The target is a DUF3168 domain-containing protein from Hoeflea sp.

Target sequence: MEALPIVRTILLAAAGVTAKRTGGVHLNVATQGDALPNVVLMSVGGGEGLSHEGADGLLHDRVRIWARARTAKEADQLGIAIDKALHGYSGIVSGATVQLVEKVLTTSDHDDKAEVQRSIIDVRIHWRRAP

Starting nanobody (VHH), numbered sequentially along the chain: QVQLQESGGGLVQAGGSLRLSCTTSGLTEYLYVSSWFRQAPGEEREFVGAINRAGNDTDYADSVKGRFTISRDNAKNTFYLQMNSLKTEDTAVYYCAAAGLDPDDPDIDIFYWGQGTQVTVSS

This is the structural model for those sequences.
């Protein structure tokens, strides 16, 4: 899934996101022992589908972002920074053209098993591959 | 790899100004955010300000917003913290930091830290 590296690159370059994390920005699963707060990205495939490519090569993907932290306040602050970096974003990322990133959902929970607080942000990214 | 070195710390009167510099060297093309943190005795390290590589995206802690300005000069591989209207509660060791990709594994991002410079604000 090529959309995840694009979103990661946007978040890595965002000053406000870097300000609110000590751990990394991970695809699919955080490295064991990674510091908190950290970020995990994944494709949302909850039965709704895969990337869709139109006739003009425009791709549409839904990406879930987990802002993970020890406290709810820290998770919320990181989630706000992530939203600020992504919602309304457009530009060239690693040669790909991002037409628009839009927020779809924001919520929060506690992962009792991992003992972390989470702010959860889903975005939809509309993009084209590098020529 | 990447080395960071702070300079410009010292003693200053409340209400005064001070400018910190952080010179970066090594594989700097893998860095994407440069930042300042501070730590007062007995306290946790606190975020102060950050700037992206292009210099057009900045963020500041609420406690310093409007008084401190982060900037960079990419030709000199240096970024700065201009501290104005200093207060005694700004007394701390200030650290520069940079976040970037591990050149050997771009799936890993790394924080690099300077050794710190003392800023003391007297009343």
């Amino acid at each position: 899934m090529e959309a995840l590296p694009i979103v990661r690159t946007i978040l890595l370059a965002a000053a406000g996101v870097t300000a609110k994390r000590t751990g990394g920005v991970h695809l699919n699963v955080a490295t064991q022992g990674d510091a908190l707060p950290n970020v995990v990205l994944m494709s949302v495939g909850g039965g709704e589908g895969l990337s869709h490519e139109g006739a003009d090569g425009l791709l549409h993907d839904r990406v879930r972002i987990w802002a993970r932290a020890r406290t709810a306040k820290e998770a919320d602050q990181l989630g706000i920074a992530i939203d600020k970096a992504l919602h309304g974003y457009s530009g060239i990322v690693s040669g790909a053209t991002v037409q628009l990133v839009e927020k779809v959902l924001t919520t929060s929970d506690h992962d009792d098993k991992a003992e972390v607080q989470r702010s959860i942000i889903d975005v939809r990214i509309h993009w084209r591959r590098a020529p | 790899q990447v080395q960071l070195q702070e300079s410009g710390g010292g003693l200053v009167q409340a209400g005064g100004s001070l400018r910190l510099s952080c010179t970066t060297s090594g594989l700097t093309e893998y860095l994407y955010v440069s930042s300042w943190f501070r730590q007062a005795p007995g306290e946790e390290r606190e975020f102060v300000g950050a700037i992206n590589r292009a210099g057009n995206d900045t963020d500041y802690a609420d406690s310093v917003k409007g008084r401190f300005t982060i900037s960079r000069d990419n030709a000199k591989n240096t970024f700065y913290l201009q501290m104005n209207s200093l207060k005694t509660e700004d007394t701390a060791v200030y650290y520069c930091a940079a976040a970037g990709l591990d050149p050997d594994d771009p799936d890993i991002d790394i924080f690099y830290w300077g050794q710190g410079t003392q800023v003391t604000v007297s009343s």

All structures here are modeled rather than measured, so every effect on binding is a prediction.

The first step is Asp59Asn, in the binder's CDR2, where the aspartate rests against Gly16 in a helix of the target. On the prediction, I'd call Asp59Asn a loser for binding the target, and by a wide margin. The variant finds no reliable docked position, so its contacts cannot be read. Asparagine has nearly the shape of aspartate but lacks its charge, which suggests that the carboxylate matters, although a contact with glycine does not explain why. The starting design remains the incumbent, the best design so far and the basis for the next mutation.

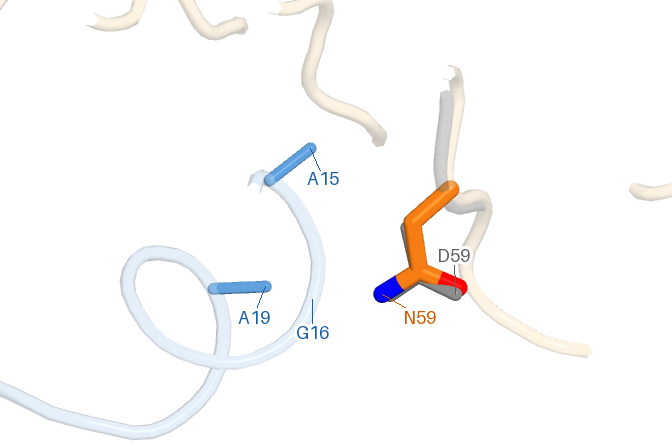
Asp59Asn overlaid on the incumbent's pose near target Ala15, Gly16 and Ala19, with the old side chain gray, the new one orange and the target's residues blue. Dashes in these pictures mark polar contacts in a single prediction; the text follows the consensus of the predictions, so the two can differ.

Asp57Glu changes a nearby CDR2 residue, one that hydrogen bonds to the backbone of target Ala15. The modeled interface after Asp57Glu is plausibly much less stable, and the mutation is dropped. Again the binder cannot be placed with confidence. Glutamate keeps the charge but adds a methylene group, and since a backbone partner has little freedom to move, the longer side chain may overshoot the position that the hydrogen bond requires.

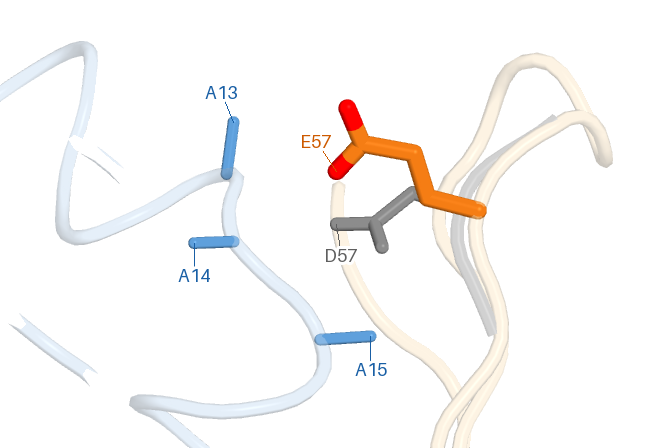
Asp57Glu overlaid on the incumbent's pose, beside target Ala13, Ala14 and Ala15.

In CDR1, Tyr32Leu replaces a ring that lies against Leu12 and Ala13 of the target helix. Variant Tyr32Leu, judged against the target, shows a large predicted loss in affinity and is set aside. No dependable complex emerges. Leucine is hydrophobic, as these target residues are, but it is shorter and branched, and probably cannot cover them as a flat ring does.

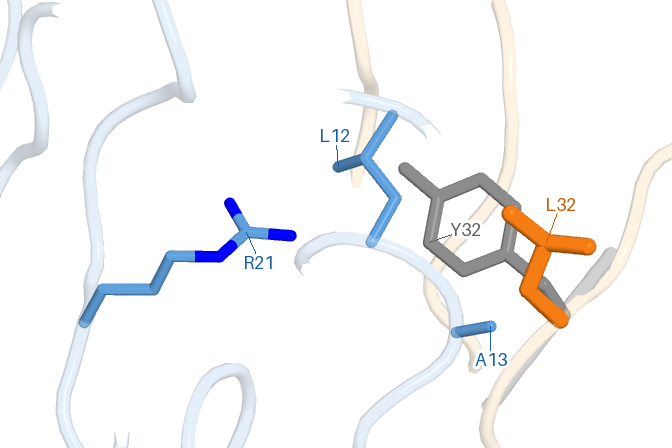
Tyr32Leu with target Leu12, Ala13 and Arg21.

Tyr32Lys puts a long, flexible, positively charged side chain in place of the same ring over target Leu12 and Ala13. Should the binder carry Tyr32Lys, its affinity for the target is expected to fall steeply, so the incumbent stands. The model gives no trustworthy arrangement of the two proteins. Lysine, like leucine, lacks an aromatic face, and its charge is probably unwelcome beside a nonpolar patch with target Arg21 nearby.

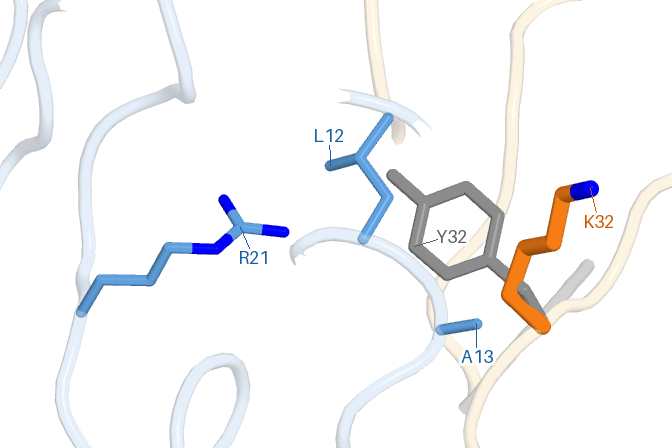
Tyr32Lys with target Leu12, Ala13 and Arg21.

The next step, Leu101Gln, moves to CDR3, where the leucine only grazes target Arg8 and Leu12. I'd call Leu101Gln a heavy loser for predicted binding, and it is not kept. The variant has no convincing binding mode, a result that such light contacts do not explain. One possibility is that the leucine supports the fold of its own loop in a way that polar glutamine cannot.

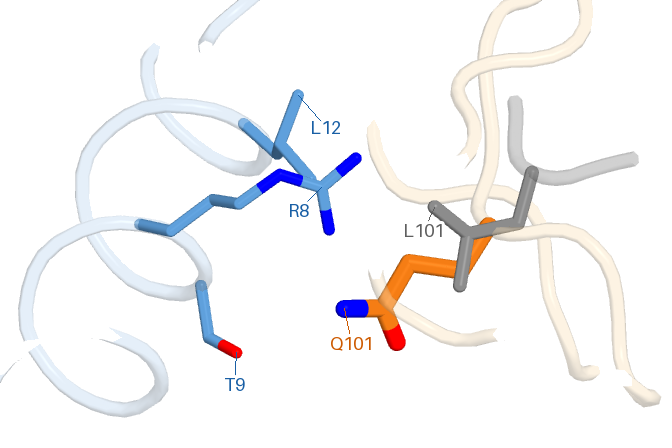
Leu101Gln with target Arg8, Thr9 and Leu12.

Pro106Phe alters a CDR3 residue whose backbone hydrogen bonds to target Arg8. The computed interface after Pro106Phe is plausibly far less stable, leaving the incumbent unchanged. Where the variant would sit is uncertain. Phenylalanine has the same backbone carbonyl to offer, but proline restricts the chain's rotation, and that restraint may be what aims the carbonyl at the arginine. The bulk of the new ring could also interfere.

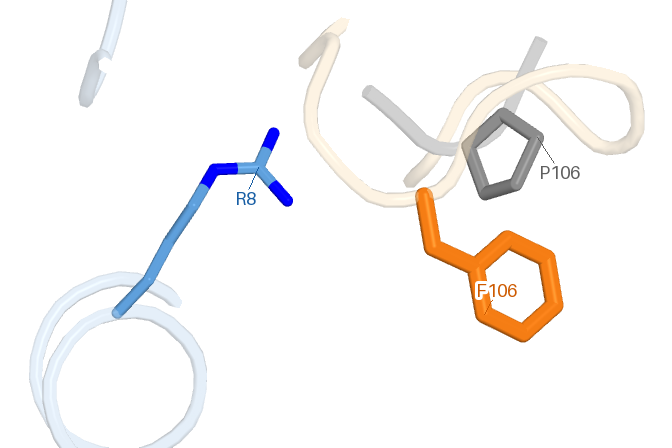
Pro106Phe overlaid on the incumbent's pose, next to target Arg8.

Val33Ala shortens a CDR1 side chain that nestles among target Ala13, Ala15 and Thr18. Variant Val33Ala shows a predicted loss in affinity for the target and is discarded. Of those partners, the alanine reaches only Thr18. Elsewhere, binder Tyr32 gains a hydrogen bond to target Arg21 and binder Phe111 meets target Thr22. Against these gains, Tyr32 leaves target Ala13, binder Asp107 loses its backbone hydrogen bond to target Arg8, and binder Asp109 comes away from target Leu12. The valine's methyl groups apparently fill the space beside the small target residues, and without them the binder seems to settle into a poorer fit.

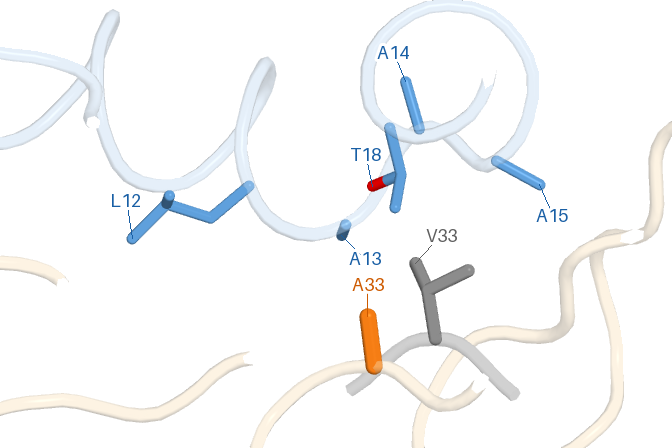
Val33Ala with target Leu12, Ala13, Ala14, Ala15 and Thr18.

Tyr32Phe removes the hydroxyl from the CDR1 ring that covers target Leu12 and Ala13. Should the binder carry Tyr32Phe, its affinity for the target is predicted to rise, and this variant becomes the incumbent. Phenylalanine lies against the same target residues, so no new contact accounts for the gain. Taken with the leucine and lysine results, it suggests that the site favors an aromatic ring, and that the hydroxyl costs more to remove from water than it repays at the interface.

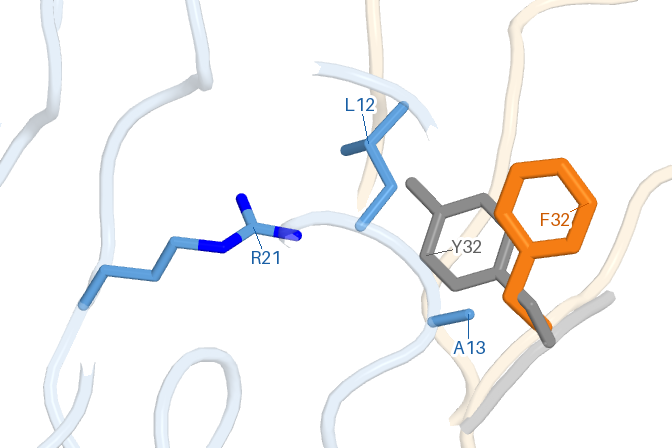
Tyr32Phe with target Leu12, Ala13 and Arg21.

With Phe32 in place, the next step is Asp109Val. This CDR3 aspartate forms salt bridges with target Arg8 and Arg21, hydrogen bonds to the backbone of target Val25 in a strand, and touches target Leu12 and Gly24. Going by the model, I'd call Asp109Val a severe loser for binding the target, and the aspartate stays. No credible docking is found. A valine side chain can neither balance the arginines' charge nor accept a hydrogen bond, so it probably leaves this polar site unsatisfied.

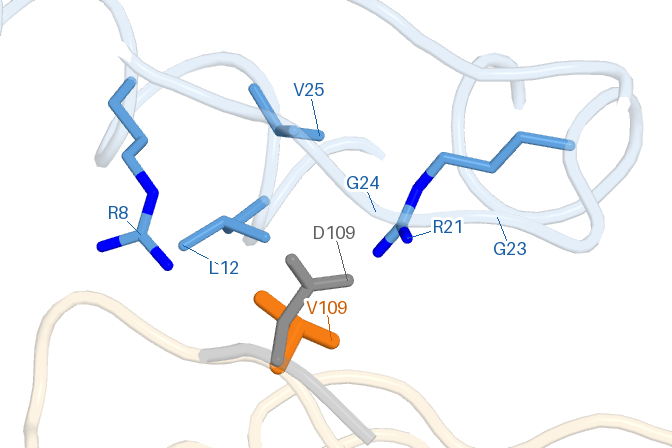
Asp109Val overlaid on the incumbent's pose, among target Arg8, Leu12, Arg21, Gly23, Gly24 and Val25.

Asp59Thr returns to CDR2, where the incumbent's aspartate lies against target Ala15 and Gly16. The predicted interface after Asp59Thr is plausibly less stable, and the mutation is not adopted. Threonine touches the same residues, so the contacts do not explain the decline. Both neutral replacements tried here fare worse than aspartate, which is consistent with a role for its negative charge, even without a salt bridge to the target.

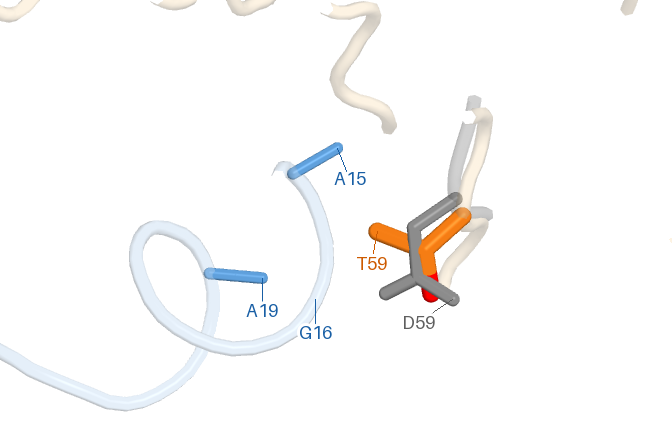
Asp59Thr with target Ala15, Gly16 and Ala19.

Thr58Tyr enlarges the neighboring CDR2 residue, which has only glancing contact with target Ala15. Variant Thr58Tyr gives a computed loss in affinity for the target, so the threonine is retained. The tyrosine, for all its size, still only brushes Ala15. The cause is not evident at the interface, though losing a beta-branched residue might disturb the stretch of chain that presents binder Asp57 and Asp59.

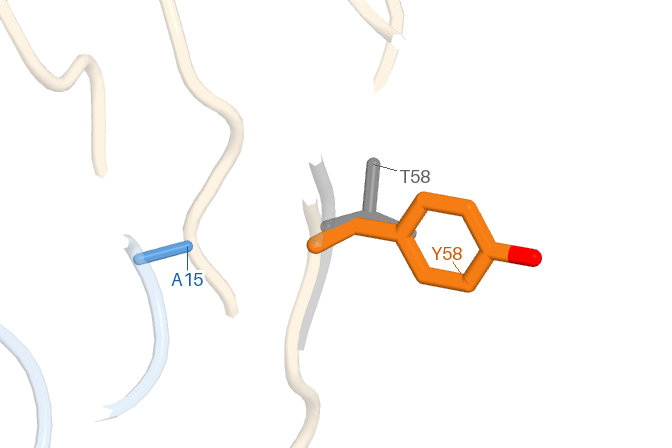
Thr58Tyr with target Ala15.

Asp107Pro changes another CDR3 residue that hydrogen bonds through its backbone to target Arg8. Should the binder carry Asp107Pro, its modeled affinity for the target will fall sharply, and the incumbent is kept. The backbone hydrogen bond survives, while over in CDR2 binder Asp59 loses touch with target Ala15. That small change hardly accounts for so large an effect. More likely, removing a negative charge near the arginine is costly, and a second proline directly after binder Pro106 adds strain to the loop.

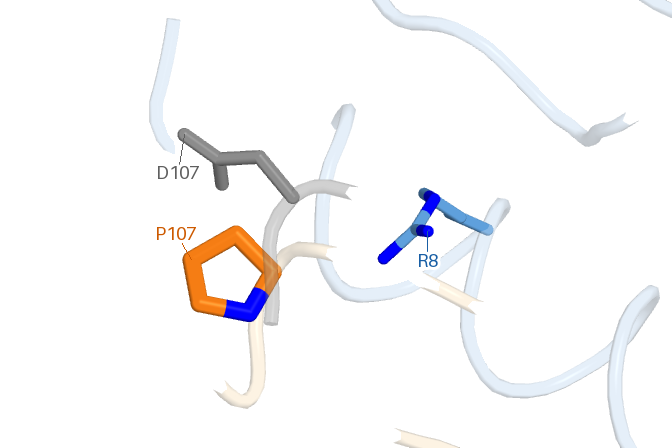
Asp107Pro with target Arg8.

Asp104Ser, also in CDR3, replaces an aspartate that makes no persistent contact with the target. I'd call Asp104Ser a predicted winner for binding the target, and it joins Phe32 in the new incumbent. The serine has no lasting contact either, so any explanation is indirect. The loop is crowded with acidic residues, including binder Asp102, Asp107 and Asp109. Removing a charge that has no partner on the target may ease repulsion within the loop and help it adopt its bound shape.

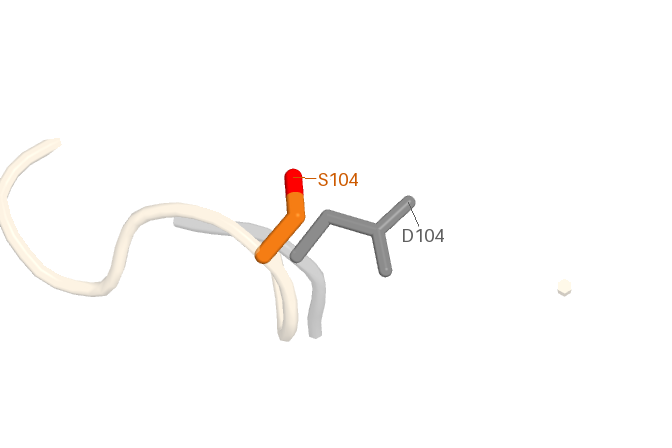
Close-up of Asp104Ser, with no target residue near enough to be drawn.

On this background, Asp107Tyr places an aromatic side chain on the residue whose backbone bonds to target Arg8. The modeled interface after Asp107Tyr is plausibly less stable, and the mutation is left behind. Tyrosine preserves the hydrogen bond and even adds packing against target Leu27, so an extra contact is no guarantee of improvement. Tyrosine and proline both keep the backbone bond and both give up the negative charge, which suggests that the aspartate contributes through longer-range attraction to the arginine or by shaping the loop.

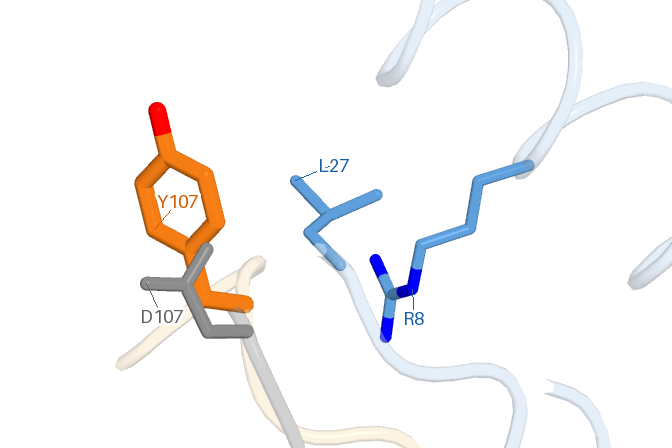
Asp107Tyr with target Arg8 and Leu27.

Asp109Trp puts the largest side chain in place of the aspartate that bridges target Arg8 and Arg21, bonds to the backbone of target Val25 and lies against target Leu12 and Gly24. Variant Asp109Trp shows a large predicted loss in affinity for the target and is not carried forward. As with valine, the binder finds no well-defined position. Tryptophan can stack against arginine, but it may be too bulky here, and the similar result with a small and a large hydrophobic residue points to the missing carboxylate as the common cause.

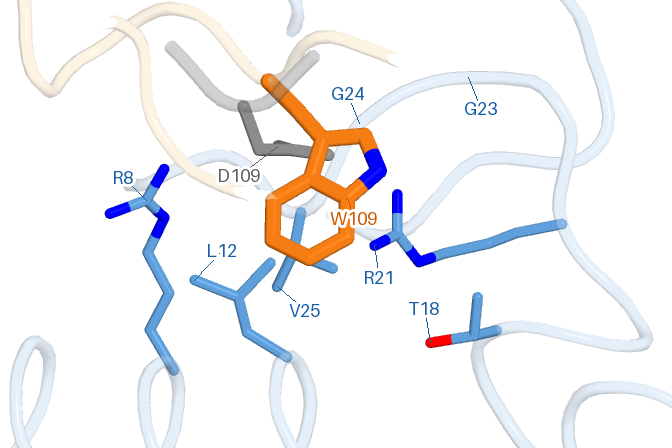
Asp109Trp overlaid on the incumbent's pose, among target Arg8, Leu12, Thr18, Arg21, Gly23, Gly24 and Val25.

The best design overall is Tyr32Phe/Asp104Ser. It is predicted to bind far better than the starting nanobody, although confidence in its modeled interface is only moderate.

Final sequence: QVQLQESGGGLVQAGGSLRLSCTTSGLTEYLFVSSWFRQAPGEEREFVGAINRAGNDTDYADSVKGRFTISRDNAKNTFYLQMNSLKTEDTAVYYCAAAGLDPSDPDIDIFYWGQGTQVTVSS

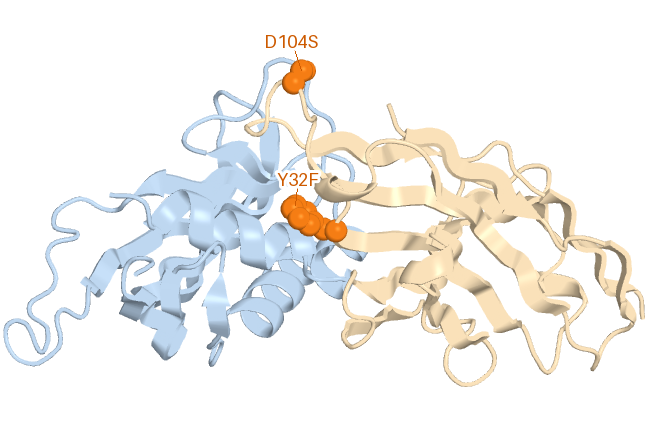
The whole final complex, with the target pale blue, the binder pale orange and the side chains of Phe32 and Ser104 as orange spheres.

Against this target, the predictions favor a binder that fits closely over the small and nonpolar residues between target Leu12 and Ala19. That calls for an aromatic ring at binder position 32, preferably phenylalanine, and for valine rather than alanine at 33. Binder Phe47, Ala50 and Phe111 complete the packing, against target Ala19, Ala15, and Thr18 with Arg21, respectively, though none of them was varied. In CDR2, the models prefer the short aspartate at 57 for its bond to the backbone of target Ala15, along with threonine at 58 and aspartate at 59.

At the target's Arg8 and Arg21, the predictions favor a carboxylate at binder position 109, supported by the backbone hydrogen bonds that binder Pro106 and Asp107 make to Arg8, with leucine kept at 101. They disfavor neutralizing or lengthening the contacting aspartates where that was tried, giving up the ring at 32, and adding aromatic bulk at 58, 106, 107 or 109. The favored changes are modest, keeping the existing contacts while shedding polar groups with no evident partner on the target: the hydroxyl at 32 and the charge at 104.